# Replacements in a minibinder against a phi13-family phage major tail protein

The starting design was an 86-residue minibinder that lay with two helices against its target, a phage major tail protein of the phi13 family.

Target sequence: MPAADFTTMADLRTSLIRKALRYAIFAADTTADTVASPFDQAGILQALPAGYVPVGYTTTDGVTFSGDLSNSDVESGQSSSPTRSDVETDIQTAQWVPQETNEAAVALYENLPLSGADALPAIGSATWTWSRPLVPPTLYRRLLFIAEDLNKVTGQPLYIVRHFPSALRSGREDEQWTRTSEISRGVTYQAYVDETVGTDSVTWIDGPGWRDFAPEEDEGGGA

Starting binder: SDEEADEGYRFYLRILMEQARSIKAKIEAGGLSEQERADLREQGENYKKALERTLAEMERRGTSSPELLEEYRRRIREIEEIIRGL

Structure prediction before any mutation:
Amino acid sequence: MPAADFTTMADLRTSLIRKALRYAIFAADTTADTVASPFDQAGILQALPAGYVPVGYTTTDGVTFSGDLSNSDVESGQSSSPTRSDVETDIQTAQWVPQETNEAAVALYENLPLSGADALPAIGSATWTWSRPLVPPTLYRRLLFIAEDLNKVTGQPLYIVRHFPSALRSGREDEQWTRTSEISRGVTYQAYVDETVGTDSVTWIDGPGWRDFAPEEDEGGGA
Amino acid sequence: SDEEADEGYRFYLRILMEQARSIKAKIEAGGLSEQERADLREQGENYKKALERTLAEMERRGTSSPELLEEYRRRIREIEEIIRGL
Repeated sequence: MPAADFTTMADLRTSLIRKALRYAIFAADTTADTVASPFDQAGILQALPAGYVPVGYTTTDGVTFSGDLSNSDVESGQSSSPTRSDVETDIQTAQWVPQETNEAAVALYENLPLSGADALPAIGSATWTWSRPLVPPTLYRRLLFIAEDLNKVTGQPLYIVRHFPSALRSGREDEQWTRTSEISRGVTYQAYVDETVGTDSVTWIDGPGWRDFAPEEDEGGGA
Repeated sequence: SDEEADEGYRFYLRILMEQARSIKAKIEAGGLSEQERADLREQGENYKKALERTLAEMERRGTSSPELLEEYRRRIREIEEIIRGL
């Protein structure tokens, strides 16, 4: 019994959970389509729909997903009262800090459109301007997070993809202007149920390195 | 470390190029409407801009290998060629 198979699988899962240093974040306004699957039937990563823009590189702290603990603490599920609602306590959030100041990072921080006539122009091409509205806007985004790891036996990439089809900014780092502190643009987005997709969060794992774990050829007749 | 940062930049390049090359596949499949072509052109420009900004940051920091910088430049030109097909 090769210990390498168990160790490889255990290490892979631990690596993906603890060290998501290889990742990308994409964002779109809700005029874009939701992602039904980032993979084809063979597990090959597919193009995202039009309107998903890369958010840019983040700090080495990566993306923090929270909220699973609240769902598991609420209660054992049953068909009892929906007004006590596990939905209200099953909150999913994603938090990150952009490494660079770019159009998407500022738009997500300032609650501005990502595309269209009201989107920020390219950096340096014109004055950036926006006004604080009298009523805080509700501007939902579609978010998609891709992390990569490698199958340590085969060297092939595998991916964890998470999609928040309807996410709303639920927090941002306070904006302080001091002589001693830099302005940070860290953001937190909360996932909400998207009526088209029917859930607030979808996660996939696939890729050629993932498919390499499938049952494979017979070993050919014993020792 | 500088090598770990370069691995991150290499992955970012790979993912964005996979997205850009999917546009090329759609061009080759044919049948794109005028609106679909416009949408794909904007999408490709967004990928190009993202890589150009990352390349500019890498050049400013000065810690990335010359081979990686040149690969970024080649891939950006590849996206330009893809966009021209739209």

In helix 1, binder F11, Y12, I15 and L16 covered target strand residues including A24, F26 and I146, flanked by salt bridges from E7 to target R22 and from R14 to target E148. Helix 2 ran along target V53 and P54 and paired its R53 with target E100. All structures and binding outcomes here were computed, not measured.

## N46L + R53K

N46L + R53K in the binder, compared with the starting design, produced looser predicted binding. N46 had touched target V53, and R53 had bridged to target E100. Lysine keeps the charge but offers fewer hydrogen bonds. The mutant had no reliable pose in which to check either replacement.

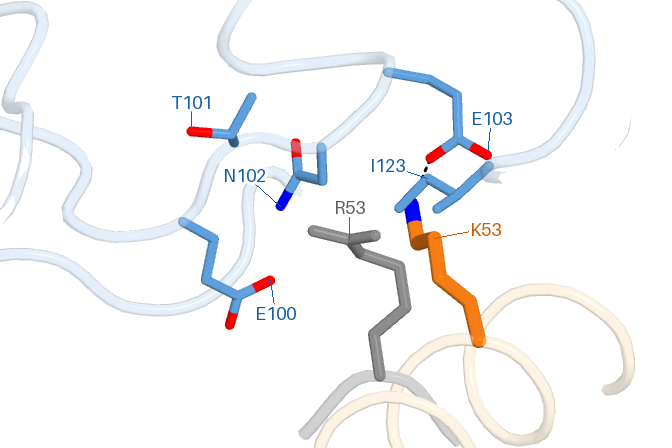
R53K near target E100, N102 and I123, with the old side chain gray, the new one orange and target residues blue. Here and below, any dashes link polar atoms that lie close in one sampled model; the discussion ignores those that don't recur across predictions.

## A50L + R53G

What A50L + R53G produced was weaker predicted binding. Its placement on the target was uncertain. Leucine may have crowded target P54, where binder A50 had sat, while glycine removed the charge facing target E100 and tends to loosen helices.

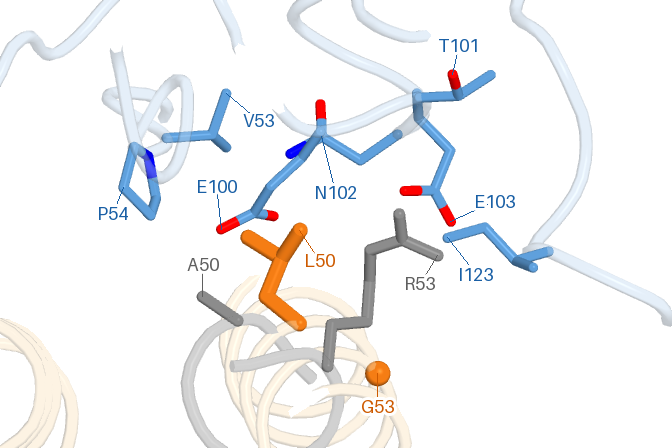
R53G and A50L with target P54, E100 and N102.

## I15V + R61K

Once I15V + R61K was introduced, the binder was predicted to hold the target more loosely. No dependable complex emerged. Binder R61 had only grazed target Q99, so shortening I15, which lay against target F26 and I146, seemed the likelier cause.

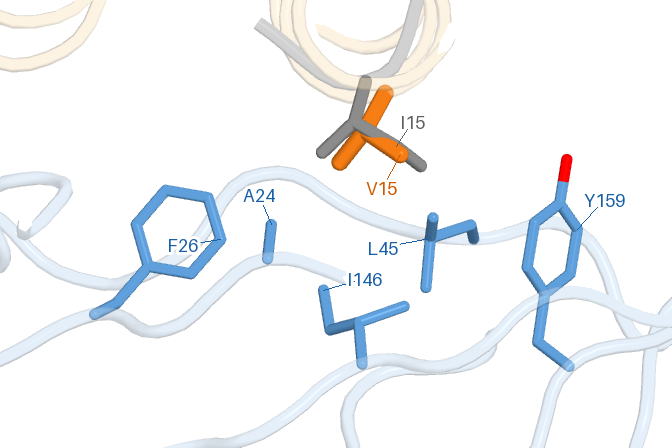
I15V with target A24, F26 and I146.

## Y12R + I15V

Predicted affinity after Y12R + I15V stood below that of the best design so far, still the start. The pose was unresolved. Besides trimming I15 again, this mutant swapped the ring covering target A24 and G56 for a flexible charge, probably a poor match for that surface.

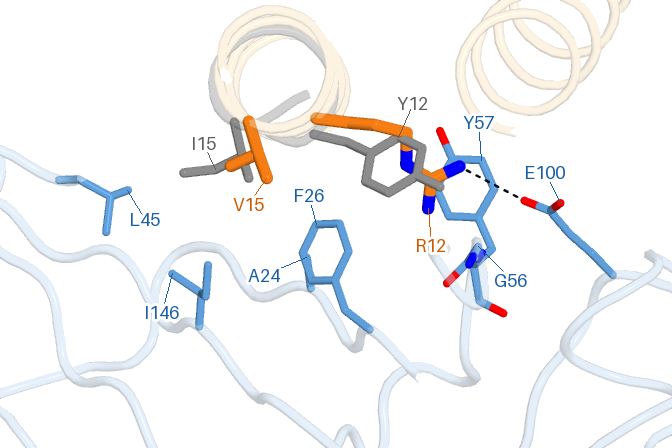
Y12R and I15V with target A24, F26, G56 and I146.

## Y12Q + R53M

With Y12Q + R53M in place, predicted binding was weaker than for the best design so far. The mutant could not be placed reliably. Glutamine lacks the flat face that tyrosine had laid on target A24 and G56, and methionine cannot form a salt bridge with target E100.

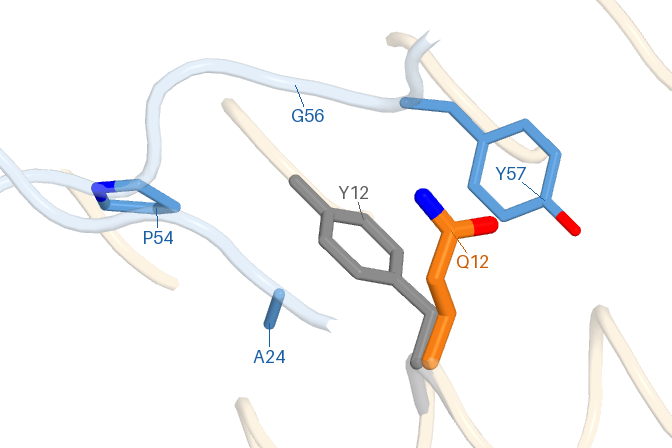
Y12Q, laid onto the earlier design's pose, with target A24, G56 and Y57.

## F11Q + Q43R + A50L

F11Q + Q43R + A50L produced looser predicted binding than the best design so far. Binder F11 had nestled among target R22, Y23, E148 and Y159, Q43 had hydrogen-bonded to the backbone of target L48, and A50 had met target P54. Without a trustworthy pose, the polar substitute for F11 could not be weighed against the two larger side chains.

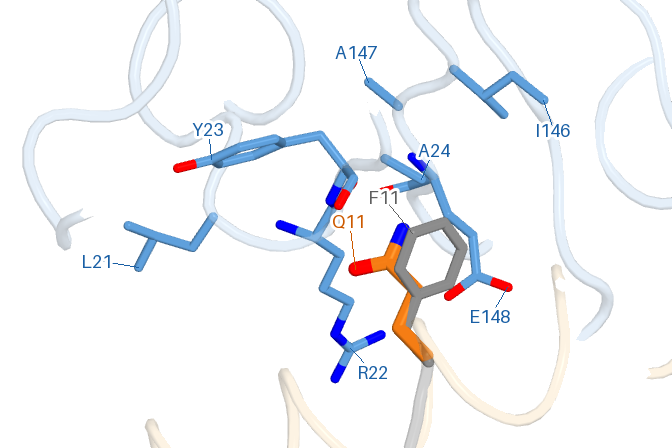
F11Q, laid onto the earlier design's pose, with target R22, Y23 and E148.

## F11L + L16Y

What F11L + L16Y produced was weaker predicted binding. The docking was again uncertain. Leucine probably filled less of the site beside target Y23 than F11 had, and tyrosine may have been too bulky where binder L16 met target F26 and P54.

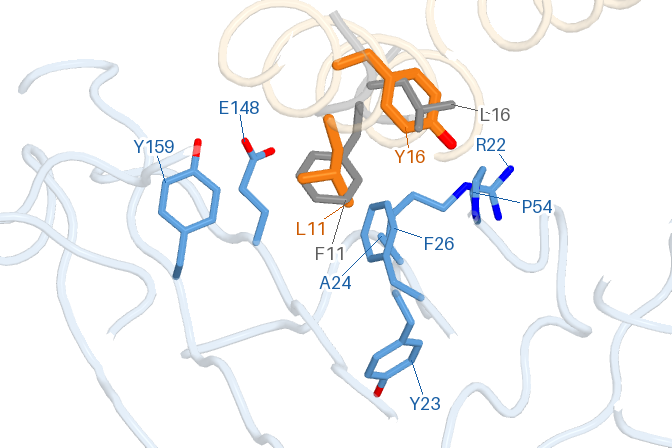
F11L and L16Y with target Y23, F26, P54 and E148.

## L16A + E18M

Once L16A + E18M was introduced, the binder was predicted to bind more loosely. No convincing pose was found. Alanine probably left a gap over target F26 and P54, whereas methionine replaced a glutamate that had hardly reached target L45 and Y159.

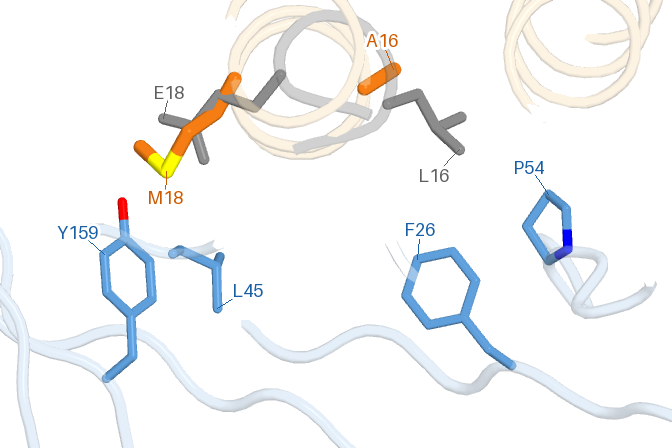
E18M and L16A with target F26, L45, P54 and Y159.

## G8M + R53P

Predicted affinity after G8M + R53P stood below that of the best design so far. The mutant had no well-defined placement. Methionine added bulk where binder G8 had brushed target Y57. Proline removed the bridge to target E100 and may have distorted helix 2.

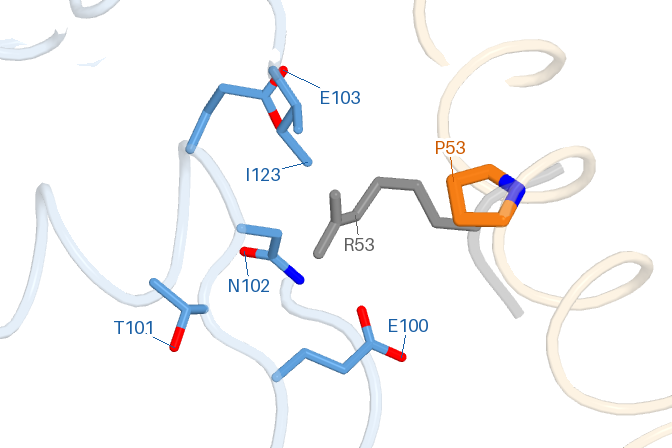
R53P with target E100, N102 and I123.

## E18M + D39S + T54V

With E18M + D39S + T54V in place, predicted binding was stronger, and this mutant became the best design so far. M18 now packed against target L45 and Y159, nonpolar surfaces better suited to methionine than to glutamate. S39, like D39, only skimmed target A50, and V54 made no lasting contact. M18 was thus the likeliest contributor, suggesting that L16A had been the liability in their earlier pairing. Elsewhere, binder E7 lost its bridge to target R22, R14 drew near that like charge, and N46 slipped off target V53.

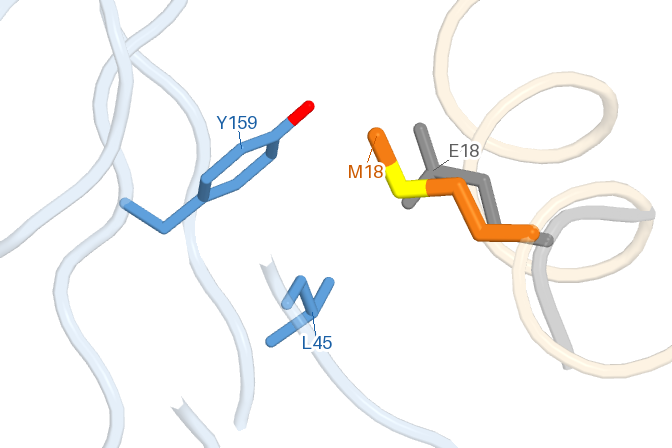
E18M with target L45 and Y159.

## A5R + G8D

A5R + G8D, compared with the best design so far, produced tighter predicted binding and was carried forward. Where glycine had made no steady contact, D8 lay against target Y57 and formed a salt bridge with target R22. Binder R14 no longer sat close to that arginine, and I15 reached target A24. Position 5 stayed off the target, so the acid probably mattered more.

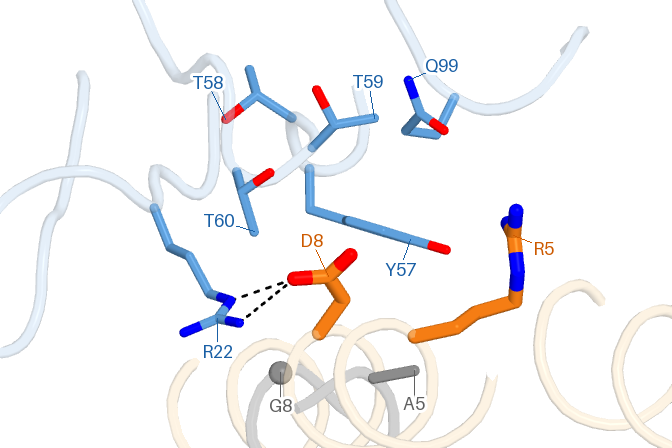
G8D and A5R with target R22, Y57 and T59.

## D8A + F11A + R61E

What D8A + F11A + R61E produced was much weaker predicted binding. A8 touched target L21 and R22 but lost the salt bridge, which binder E7 took over. A11 kept only target E148, giving up R22, Y23, A24 and A147, and binder Y12 left target G56. Position 61 stayed clear of the target, so the two truncations probably did the damage.

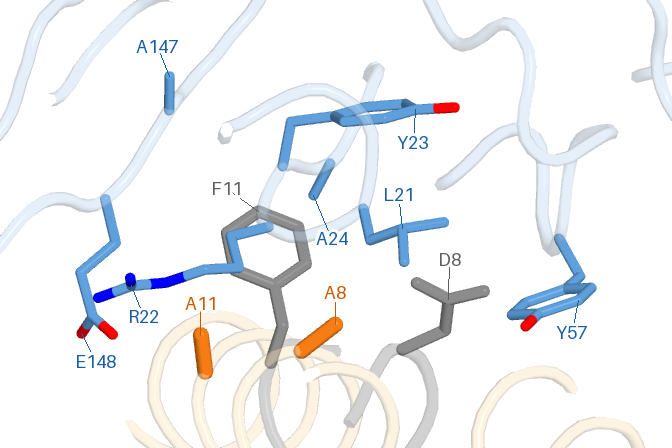
F11A and D8A with target R22, Y23, A24 and E148.

## Q19L + N46H

Once Q19L + N46H was introduced, the binder was predicted to bind far more tightly, making this the best design so far. Q19 had hydrogen-bonded to the backbone of target Q46 and L48. L19 instead packed against target F26, L45 and Q46, suggesting that nonpolar cover was worth more here. H46 rested on target V53 and P54, which asparagine had only grazed.

The interface also shifted. Binder I23 met target A47, K26 hydrogen-bonded to target Q46 and E42 reached target A50, while I15 left target F26 and L16 left target P54. Neither replacement was tested alone.

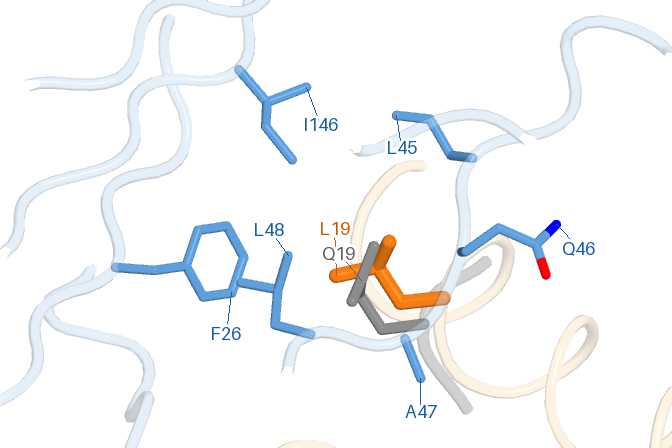
Q19L with target F26, L45 and Q46.

## F11Y + S22A

Predicted affinity after F11Y + S22A stood far below that of the best design so far. No credible pose remained. The added hydroxyl may not have fitted where binder F11 sat against target Y23 and A24, and alanine removed a hydroxyl where binder S22 had bonded to the backbone of target A47.

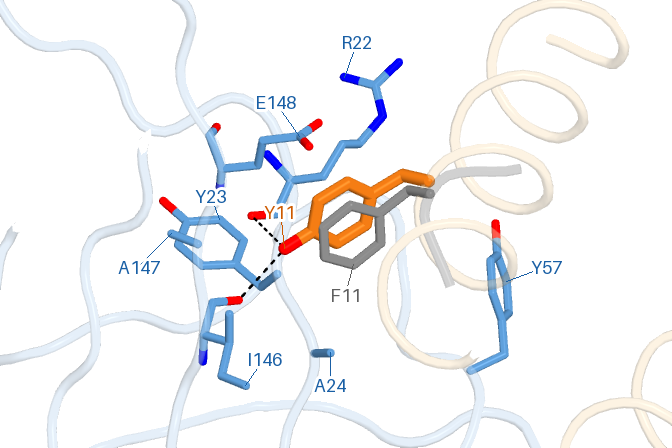
F11Y with target R22, Y23, A24 and E148.

## F11L + L16F + R61L

With F11L + L16F + R61L in place, predicted binding was weaker than for the best design so far. L11 kept target R22 and E148 but lost Y23 and A24. F16 extended from target F26 to A24 and P54, and position 61 remained out of contact. The wider reach of F16 apparently did not make up for losing the ring at position 11.

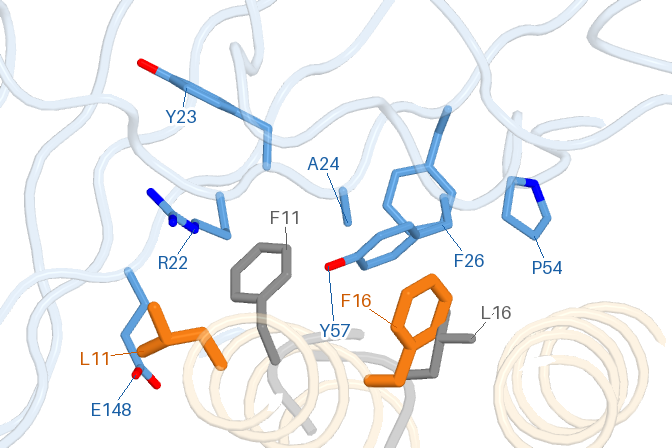
F11L and L16F with target Y23, A24, F26 and P54.

## E7R + Y47E

E7R + Y47E produced far looser predicted binding than the best design so far. Binder E7 had only grazed target R22, and R7 now put a like charge beside it. Binder Y47 had leaned on target A47 and hydrogen-bonded to the backbone of target L48, but E47 held neither contact. Repulsion and lost packing could both have contributed.

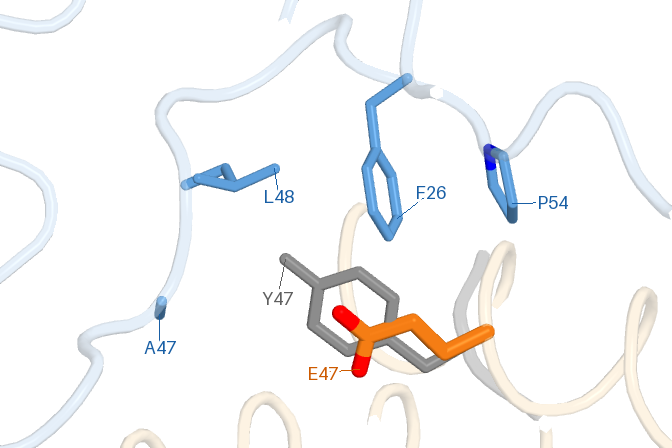
Y47E with target F26, A47 and L48.

## S39Y + R53H

What S39Y + R53H produced was weaker predicted binding. Y39 settled on target A50, which serine had only skimmed, while binder E42 lost that contact. H53 touched target I123 but gave up arginine's salt bridges to target E100 and E103. Shorter and mostly neutral, histidine probably suited this acidic patch poorly.

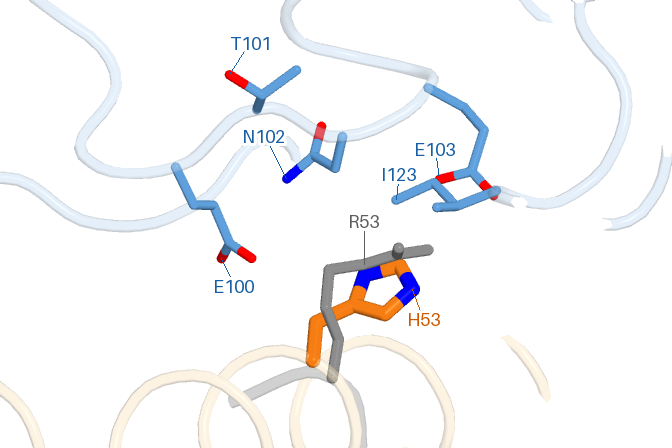
R53H with target E100, E103 and I123.

## What the target wants

The best design overall carried A5R + G8D + E18M + Q19L + D39S + N46H + T54V. It had a confidently modelled interface and far stronger predicted binding than the start.

Final binder: SDEERDEDYRFYLRILMMLARSIKAKIEAGGLSEQERASLREQGEHYKKALERVLAEMERRGTSSPELLEEYRRRIREIEEIIRGL

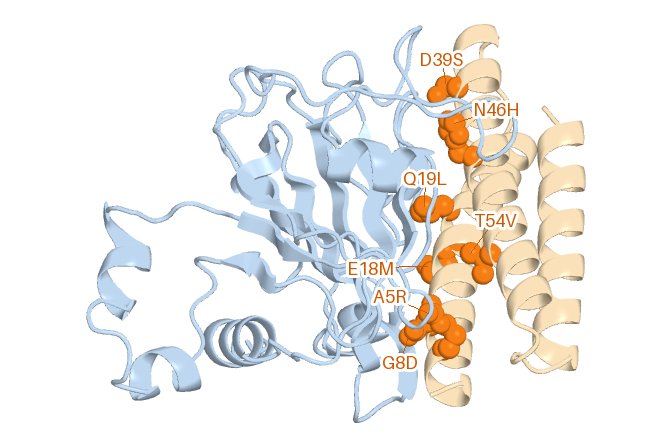
The final complex, with the target pale blue, the binder pale orange and side chains that differ from the start as orange spheres.

Although replacements were only tested in groups, the predictions favored a nonpolar face on helix 1: binder F11 and Y12 around target A24, I15 on target I146, L16 and L19 on target F26, and M18 on target L45 and Y159. Around this face, they favored binder S22 and Y47 bonding to the target's loop backbone, and H46 and a small A50 over target P54. At the edges they favored complementary charges, with binder D8 facing target R22, R14 facing target E148, and R53 facing target E100 and E103.

Every mutant that replaced binder F11, Y12, I15, L16 or R53 was predicted to bind less well. The predictions also argued against a positive charge beside target R22 and against losing binder Y47, although those two changes were only seen together.